Side-chain edits at a nanobody interface with a Reyranella DUF6854 protein

The site on this DUF6854 domain-containing protein from Reyranella posed a mixed chemical problem. Its helices presented methionine and aromatic side chains among small polar ones, while the adjoining strands carried both positive and negative charges. A nanobody had to cover the nonpolar surface while accommodating polar groups that would otherwise face water.

Target sequence: MTVTVVTRWTTPDAAASTAIAKRSKALWMKNGALDVRLNQIFTGPDTGNWLFIVVFADMAAYAKSFSTVSGSPDLQALLAENAKVGAVMHERMLLVGADI

Starting nanobody: DVQLVESGGGSVQAGGSLRLSCAASGKILSIYIAGWFRQAPGKEREGVAAGFSIGGYKYYADSVKGRFTVSLDNAENTVYLQMNSLKPEDTALYYCAAEIVLRDSSGRRVTRFYWGQGTQVTVSS

Modelled complex:
Amino acid sequence: MTVTVVTRWTTPDAAASTAIAKRSKALWMKNGALDVRLNQIFTGPDTGNWLFIVVFADMAAYAKSFSTVSGSPDLQALLAENAKVGAVMHERMLLVGADI
Amino acid sequence: DVQLVESGGGSVQAGGSLRLSCAASGKILSIYIAGWFRQAPGKEREGVAAGFSIGGYKYYADSVKGRFTVSLDNAENTVYLQMNSLKPEDTALYYCAAEIVLRDSSGRRVTRFYWGQGTQVTVSS
């Protein structure tokens, strides 16, 4: 049963924020993520916003990553860089995978 | 609005115990996952313990395993850290953090991440 964290962002500078997201992907992948993706919403509510998506294998992997990354200086620096760009996080969702 | 408020910090002698509390205030549905972090002077912030409200999964840093216990009381919207056999190396500012399930202004169920302001723990030899 996977656990997925989705954050929804706006940014005035997609190139700068994409570069920061790539570095953020490397950090999460080092700390237990199965996969990290960056998607732009193409249709529907919040079209044009960005989704940063981090997938973990199970709740244990997520709990470990929560404890090791969420307060880390490396993540805080990346968040500060993205804020300096003008990017804004509007939502954060936690998804639990269904078995299909 | 939602706030996490820590309490229970203080000074104790080595070998002593403290129990930290982190209460979520405001209108929330539940706490999904909560954890404790600490930062000693001149050091980076580190994760100490984390637990889920459902499923019973818990994580502990190697440095505290067997001495600290995290627990979550959803009826009281409170996260606890029981700290036993305290050492001077445990001296730090302790923060709680949580993923909180709540309803937004549209009535949708969402999760949001919150930090507490921190509570000081000092362990003297």

All structures and outcomes described here were computed, and none was confirmed by experiment. Residues are numbered sequentially along each chain, without an antibody numbering scheme. Each step edited the best design so far, called the parent.

The first step, F52I, replaced a CDR2 phenylalanine that lay against target M59, Y62 and A63. Predicted binding became stronger. Isoleucine kept all three contacts, and binder Y32 gained one with target Y62. The smaller, branched side chain may have let the neighbouring loops settle more closely on the helix. This design became the parent.

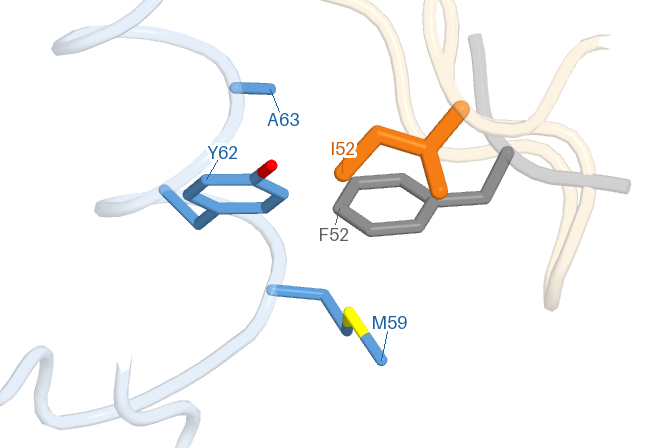
F52I beside target M59, Y62 and A63, with the old side chain in gray, the new one in orange and target residues in blue. These views use one predicted model apiece and draw its polar contacts as dashes; some don't hold up in repeat predictions, and the text doesn't count them.

In CDR1, I33Q changed an isoleucine that touched the rings of target Y62 and F66. The result was far weaker predicted binding, and the edit was dropped. The variant could not be placed reliably on the target. A polar amide would probably pay to shed its water between these rings and receive little in return.

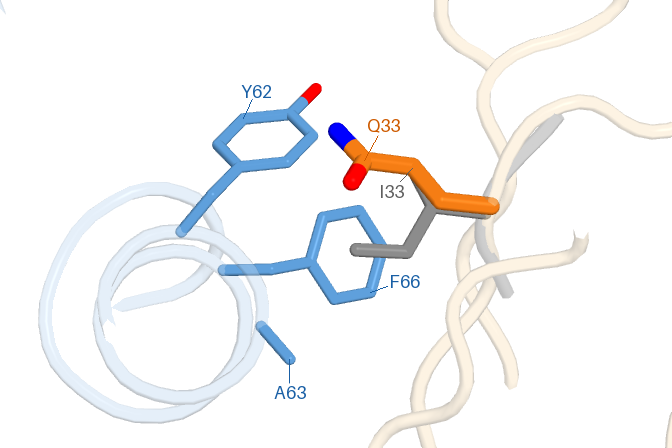
I33Q overlaid on the parent's pose, with target Y62, A63 and F66.

I33V shortened the same isoleucine beside target Y62 and F66 by one carbon. Predicted binding was essentially unchanged. Valine touched only F66 of the pair, and elsewhere binder R108 came near the like charge of target R8. Nonpolar character appeared to matter more than exact length at this position. The parent kept I33.

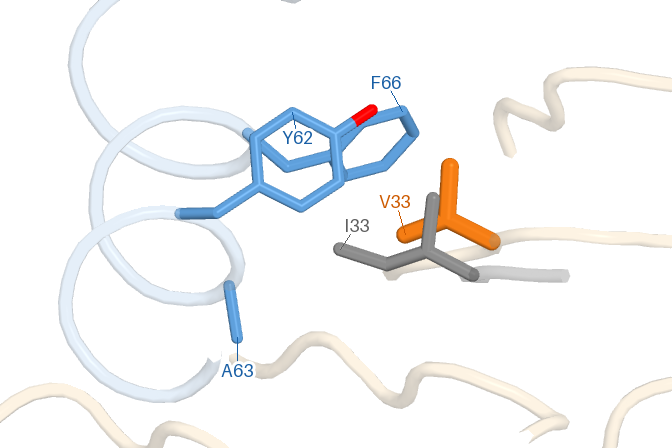
I33V with target Y62, A63 and F66.

E99R reversed the charge of a CDR3 glutamate that formed a hydrogen bond with target Y62 and a salt bridge with target R92. Binding was predicted to be much weaker, and no dependable pose emerged. The edit probably replaced an attractive ion pair with repulsion between two arginines, while also adding bulk. E99 was retained.

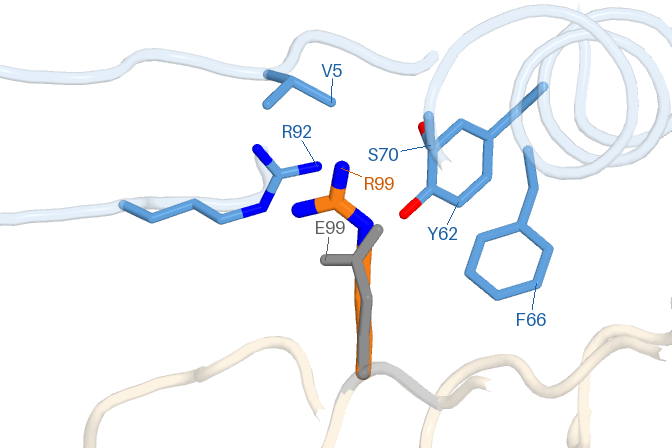
E99R overlaid on the parent's pose, with target V5, Y62, F66, S70 and R92.

Next, Y57W enlarged a CDR2 tyrosine that rested on target M59. This weakened predicted binding, so the tyrosine stayed. Tryptophan contacted target A60 instead of M59, and the alanine's single methyl group likely offered the ring less packing surface than the long, polarizable methionine.

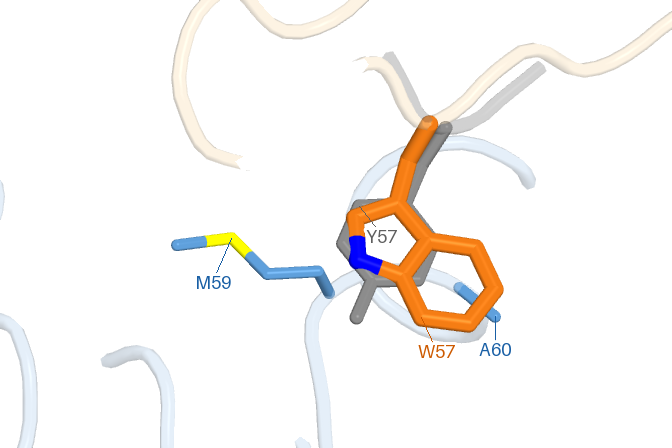
Y57W with target M59 and A60.

R108Y and F113I were made together in CDR3. In the parent, R108 formed a salt bridge with target E91, and F113 lay against target F66 and S70. The pair gave weaker predicted binding and was discarded. The new tyrosine found no consistent partner, while the isoleucine contacted target R92 instead of the helix. Either the lost ion pair or the altered packing could have been responsible.

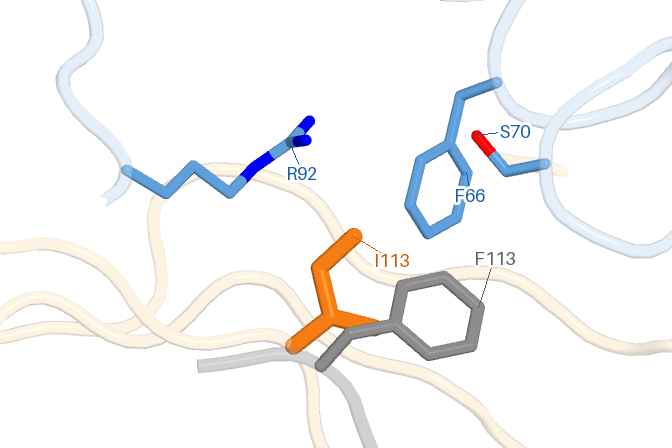
F113I with target F66, S70 and R92.

The following step combined I52Y, at the residue touching target M59, Y62 and A63, with Y57E, at the ring covering target M59. Predicted binding was far weaker, and the parent stood. With no trustworthy model of the complex, the cause remained uncertain. Tyrosine may have crowded the helix, glutamate may have placed a charge against the methionine, or both.

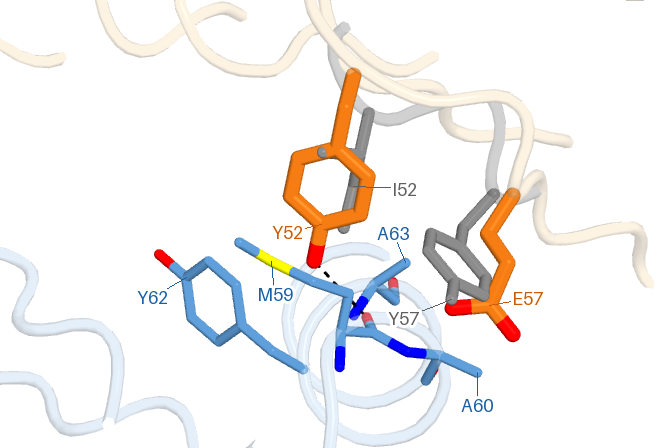
I52Y and Y57E with target M59, A60, Y62 and A63.

Y32A removed a CDR1 ring that contacted target Y62 and L94. It made little difference to predicted binding. Alanine only grazed target L94, but binder F37 gained contact with target S70, and binder T111 formed a backbone hydrogen bond with target R92. Either the ring contributed little or these adjustments offset its loss. The edit was not carried forward.

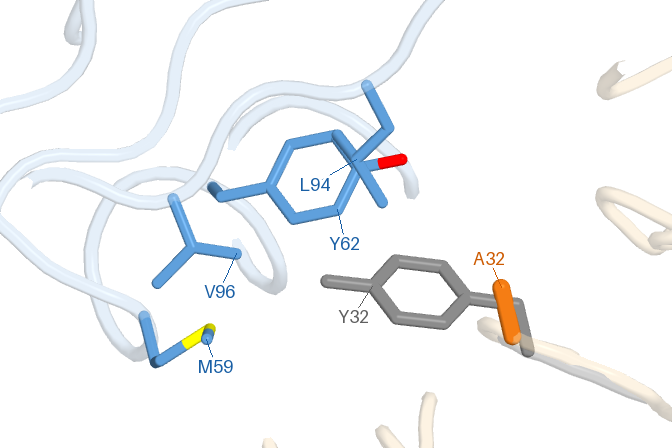
Y32A with target M59, Y62, L94 and V96.

L102G and R112L changed two CDR3 residues that had no persistent contact with the target. Stronger predicted binding followed, and both entered the parent. G102 likewise had no steady partner, and L112 just brushed target H90. Elsewhere, binder E99 and T111 packed against target R92, and T111 made a backbone hydrogen bond to it, although binder Y32 lost contact with target Y62. The benefit may have come from the loop settling along the target strand, but it could not be assigned to either edit.

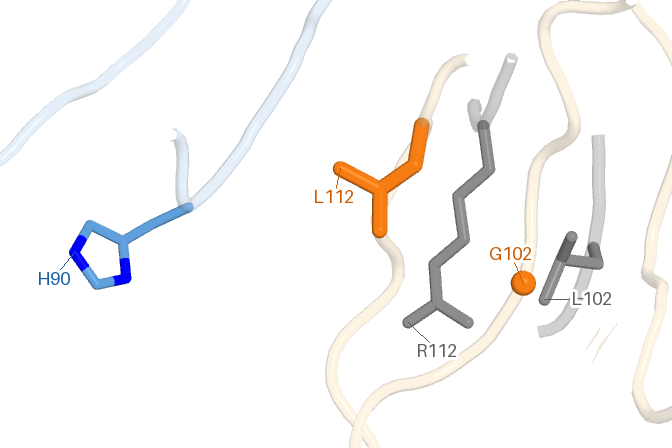
R112L and L102G with target H90.

K58T, at a CDR2 lysine without a steady target partner, was paired with F113P, at a ring that now touched target F66, S70 and R92. Predicted binding strengthened, and both edits were kept. T58 made no lasting contact, whereas P113 and its neighbour L112 packed against target M89. Binder V110 reached target E91 and binder E99 reached target F66, while binder T111 lost its packing on target R92. Proline's constrained backbone may have suited this loop arrangement, although its effect was not separated from that of K58T.

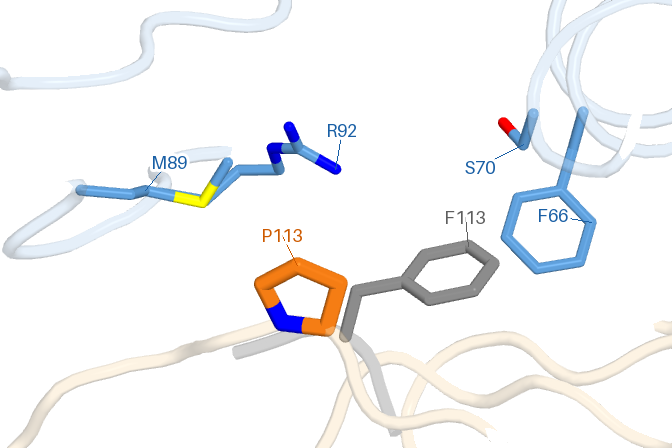
F113P with target F66, S70, M89 and R92.

Y59E replaced a CDR2 tyrosine that stretched across target A63, K64, S67 and T68. The variant was predicted to bind far more weakly and was set aside. Its placement on the target was uncertain. Glutamate could in principle have paired with target K64, but any such attraction apparently failed to replace a broad ring lying along the helix.

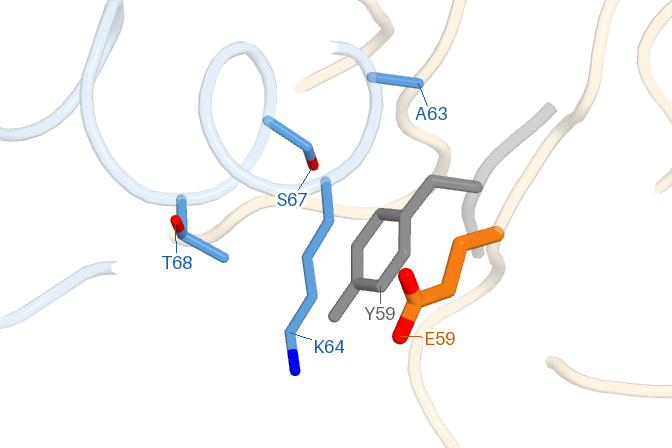
Y59E overlaid on the parent's pose, with target A63, K64, S67 and T68.

E99Q and P113V were then combined. The glutamate had engaged target Y62, F66 and R92, and the proline had touched target M89. Predicted binding weakened sharply, and neither edit was kept. Glutamine preserved the hydrogen bond to target Y62 and touched the other two residues, but could not form the salt bridge. Valine contacted target R92, and neither it nor binder L112 reached target M89. Both the lost charge and the changed loop packing were plausible causes.

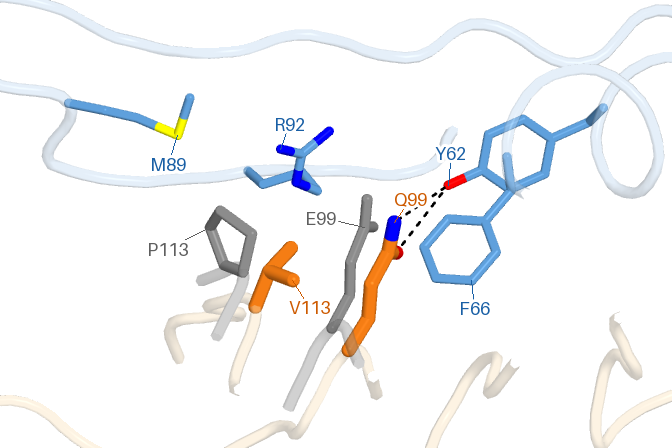
E99Q and P113V with target Y62, F66, M89 and R92.

E99Y alone put a ring in place of the glutamate beside target Y62, F66 and R92. Much weaker predicted binding left the parent unchanged. Tyrosine packed against target F66 and R92 and hydrogen-bonded to the arginine, with which binder T111 also gained contacts. These neutral interactions apparently could not substitute for a negative charge.

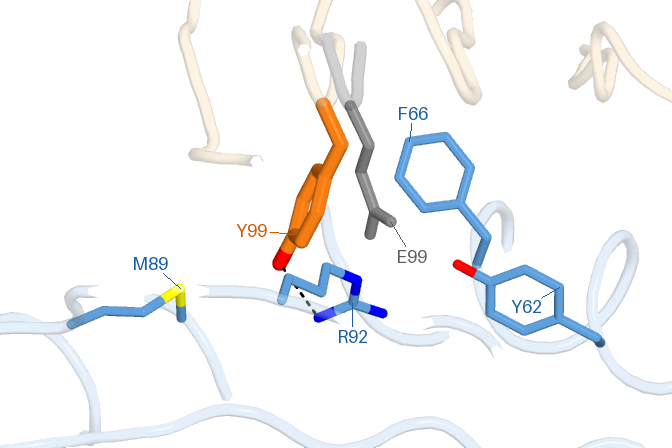
E99Y with target Y62, F66, M89 and R92.

Another step joined I33V, at the contact with target Y62 and F66, to P113N, at the contact with target M89. Together they made predicted binding far weaker and were rejected. Valine kept both aromatic contacts. Asparagine left the methionine to pack against and hydrogen-bond with target R92, which binder T111 also packed against. Because I33V alone had been neutral in an earlier parent, loss of the proline was the likelier cause.

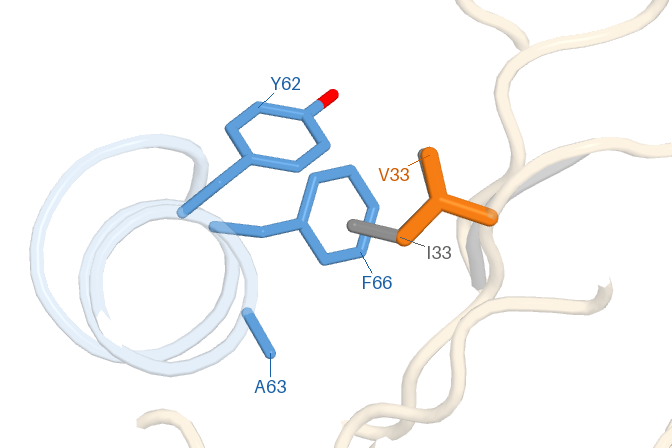
I33V with target Y62, A63 and F66.

E99D shortened the acidic side chain that hydrogen-bonded to target Y62, touched target F66 and paired with target R92. Predicted binding was stronger, and the edit was adopted. Of those interactions, aspartate retained only the salt bridge. Alongside the arginine, glutamine and tyrosine variants, this suggested that charge was the main requirement here. The contacts did not explain why the shorter acid was preferred.

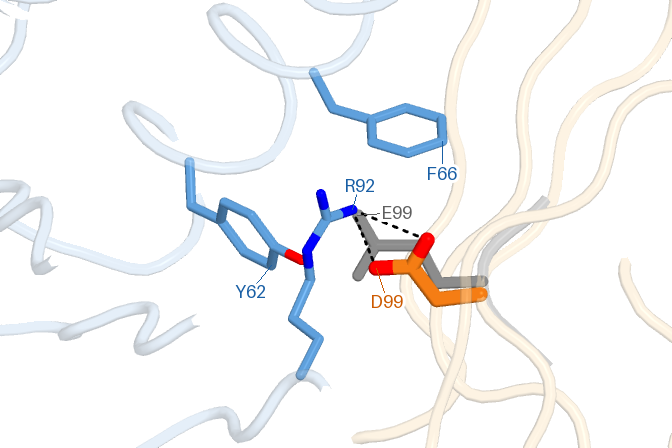
E99D with target Y62, F66 and R92.

G35I added a branched side chain at a CDR1 glycine that only skimmed target F66. The modelled binding was far weaker, so glycine remained. Isoleucine packed against that ring, but the nanobody shifted. Binder I33 left target Y62 and F66 for target L94, which binder Y32 no longer touched. The added bulk probably pushed CDR1 out of its seat.

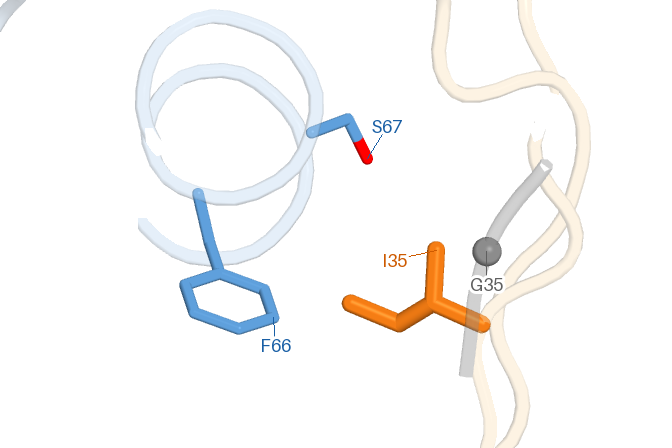
G35I with target F66 and S67.

V110Q and T111D altered the CDR3 segment along the target strand, where the valine touched target E91 and the threonine shared a backbone hydrogen bond with target R92. Predicted binding became much weaker, and the pair was dropped. Glutamine hydrogen-bonded to the backbone of target H90, and binder D111 and D99 packed against target R92. However, the backbone bond at position 111 was gone, and binder L112 and P113 both lost target M89. One or both edits may have drawn the loop out of alignment with the strand.

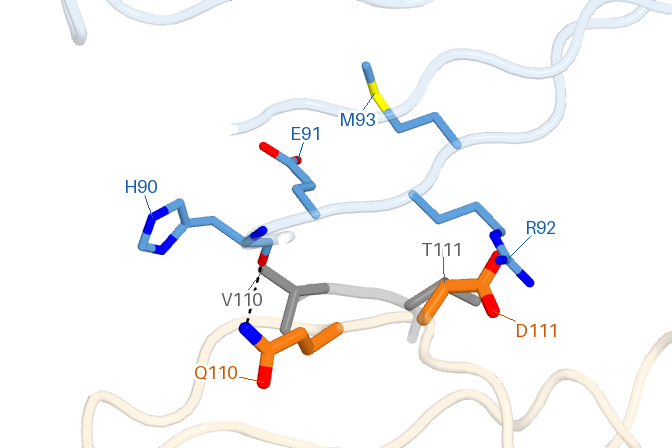
T111D and V110Q with target H90, E91, R92 and M93.

The best design overall was the parent produced by E99D, which carried F52I, K58T, E99D, L102G, R112L and F113P. Its predicted binding was far stronger than that of the starting nanobody, and its interface was modelled with confidence.

Final nanobody: DVQLVESGGGSVQAGGSLRLSCAASGKILSIYIAGWFRQAPGKEREGVAAGISIGGYTYYADSVKGRFTVSLDNAENTVYLQMNSLKPEDTALYYCAADIVGRDSSGRRVTLPYWGQGTQVTVSS

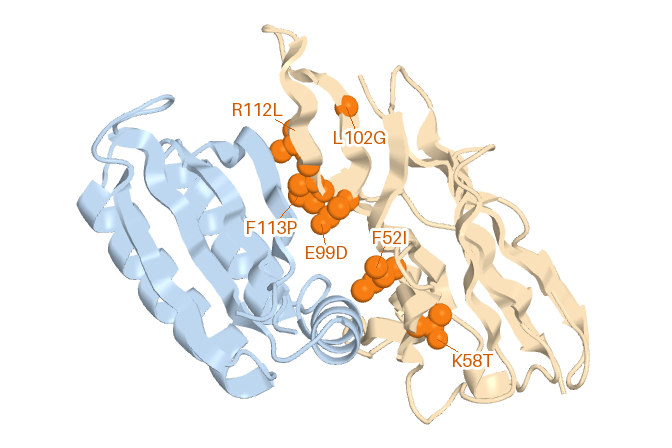
The final complex, with the target in pale blue, the binder in pale orange and side chains that differ from the start as orange spheres.

On the target's helical face, the predictions favored nonpolar side chains of suitable size. Binder position 33 took isoleucine or valine against target F66, and position 52 did best with isoleucine against target M59, Y62 and A63. Tyrosines at binder positions 57 and 59 covered the adjoining helix surface, and G35 appeared to leave necessary room, while the ring at position 32 was dispensable when tested. Framework residues F37, E44 and W115 also touched the target but were never varied.

At the strands, the predictions favored an acid at binder position 99, preferably aspartate, paired with target R92. They also favored a CDR3 segment of V110, T111, L112 and P113 lying along target M89 to R92, combining a backbone hydrogen bond with nonpolar packing, although these positions were edited only in pairs. The changes to avoid were a polar side chain at binder position 33, bulk at 35, tryptophan at 57, an acid in place of the ring at 59, loss of the negative charge at 99, and CDR3 edits that gave up target M89, even in exchange for a new hydrogen bond.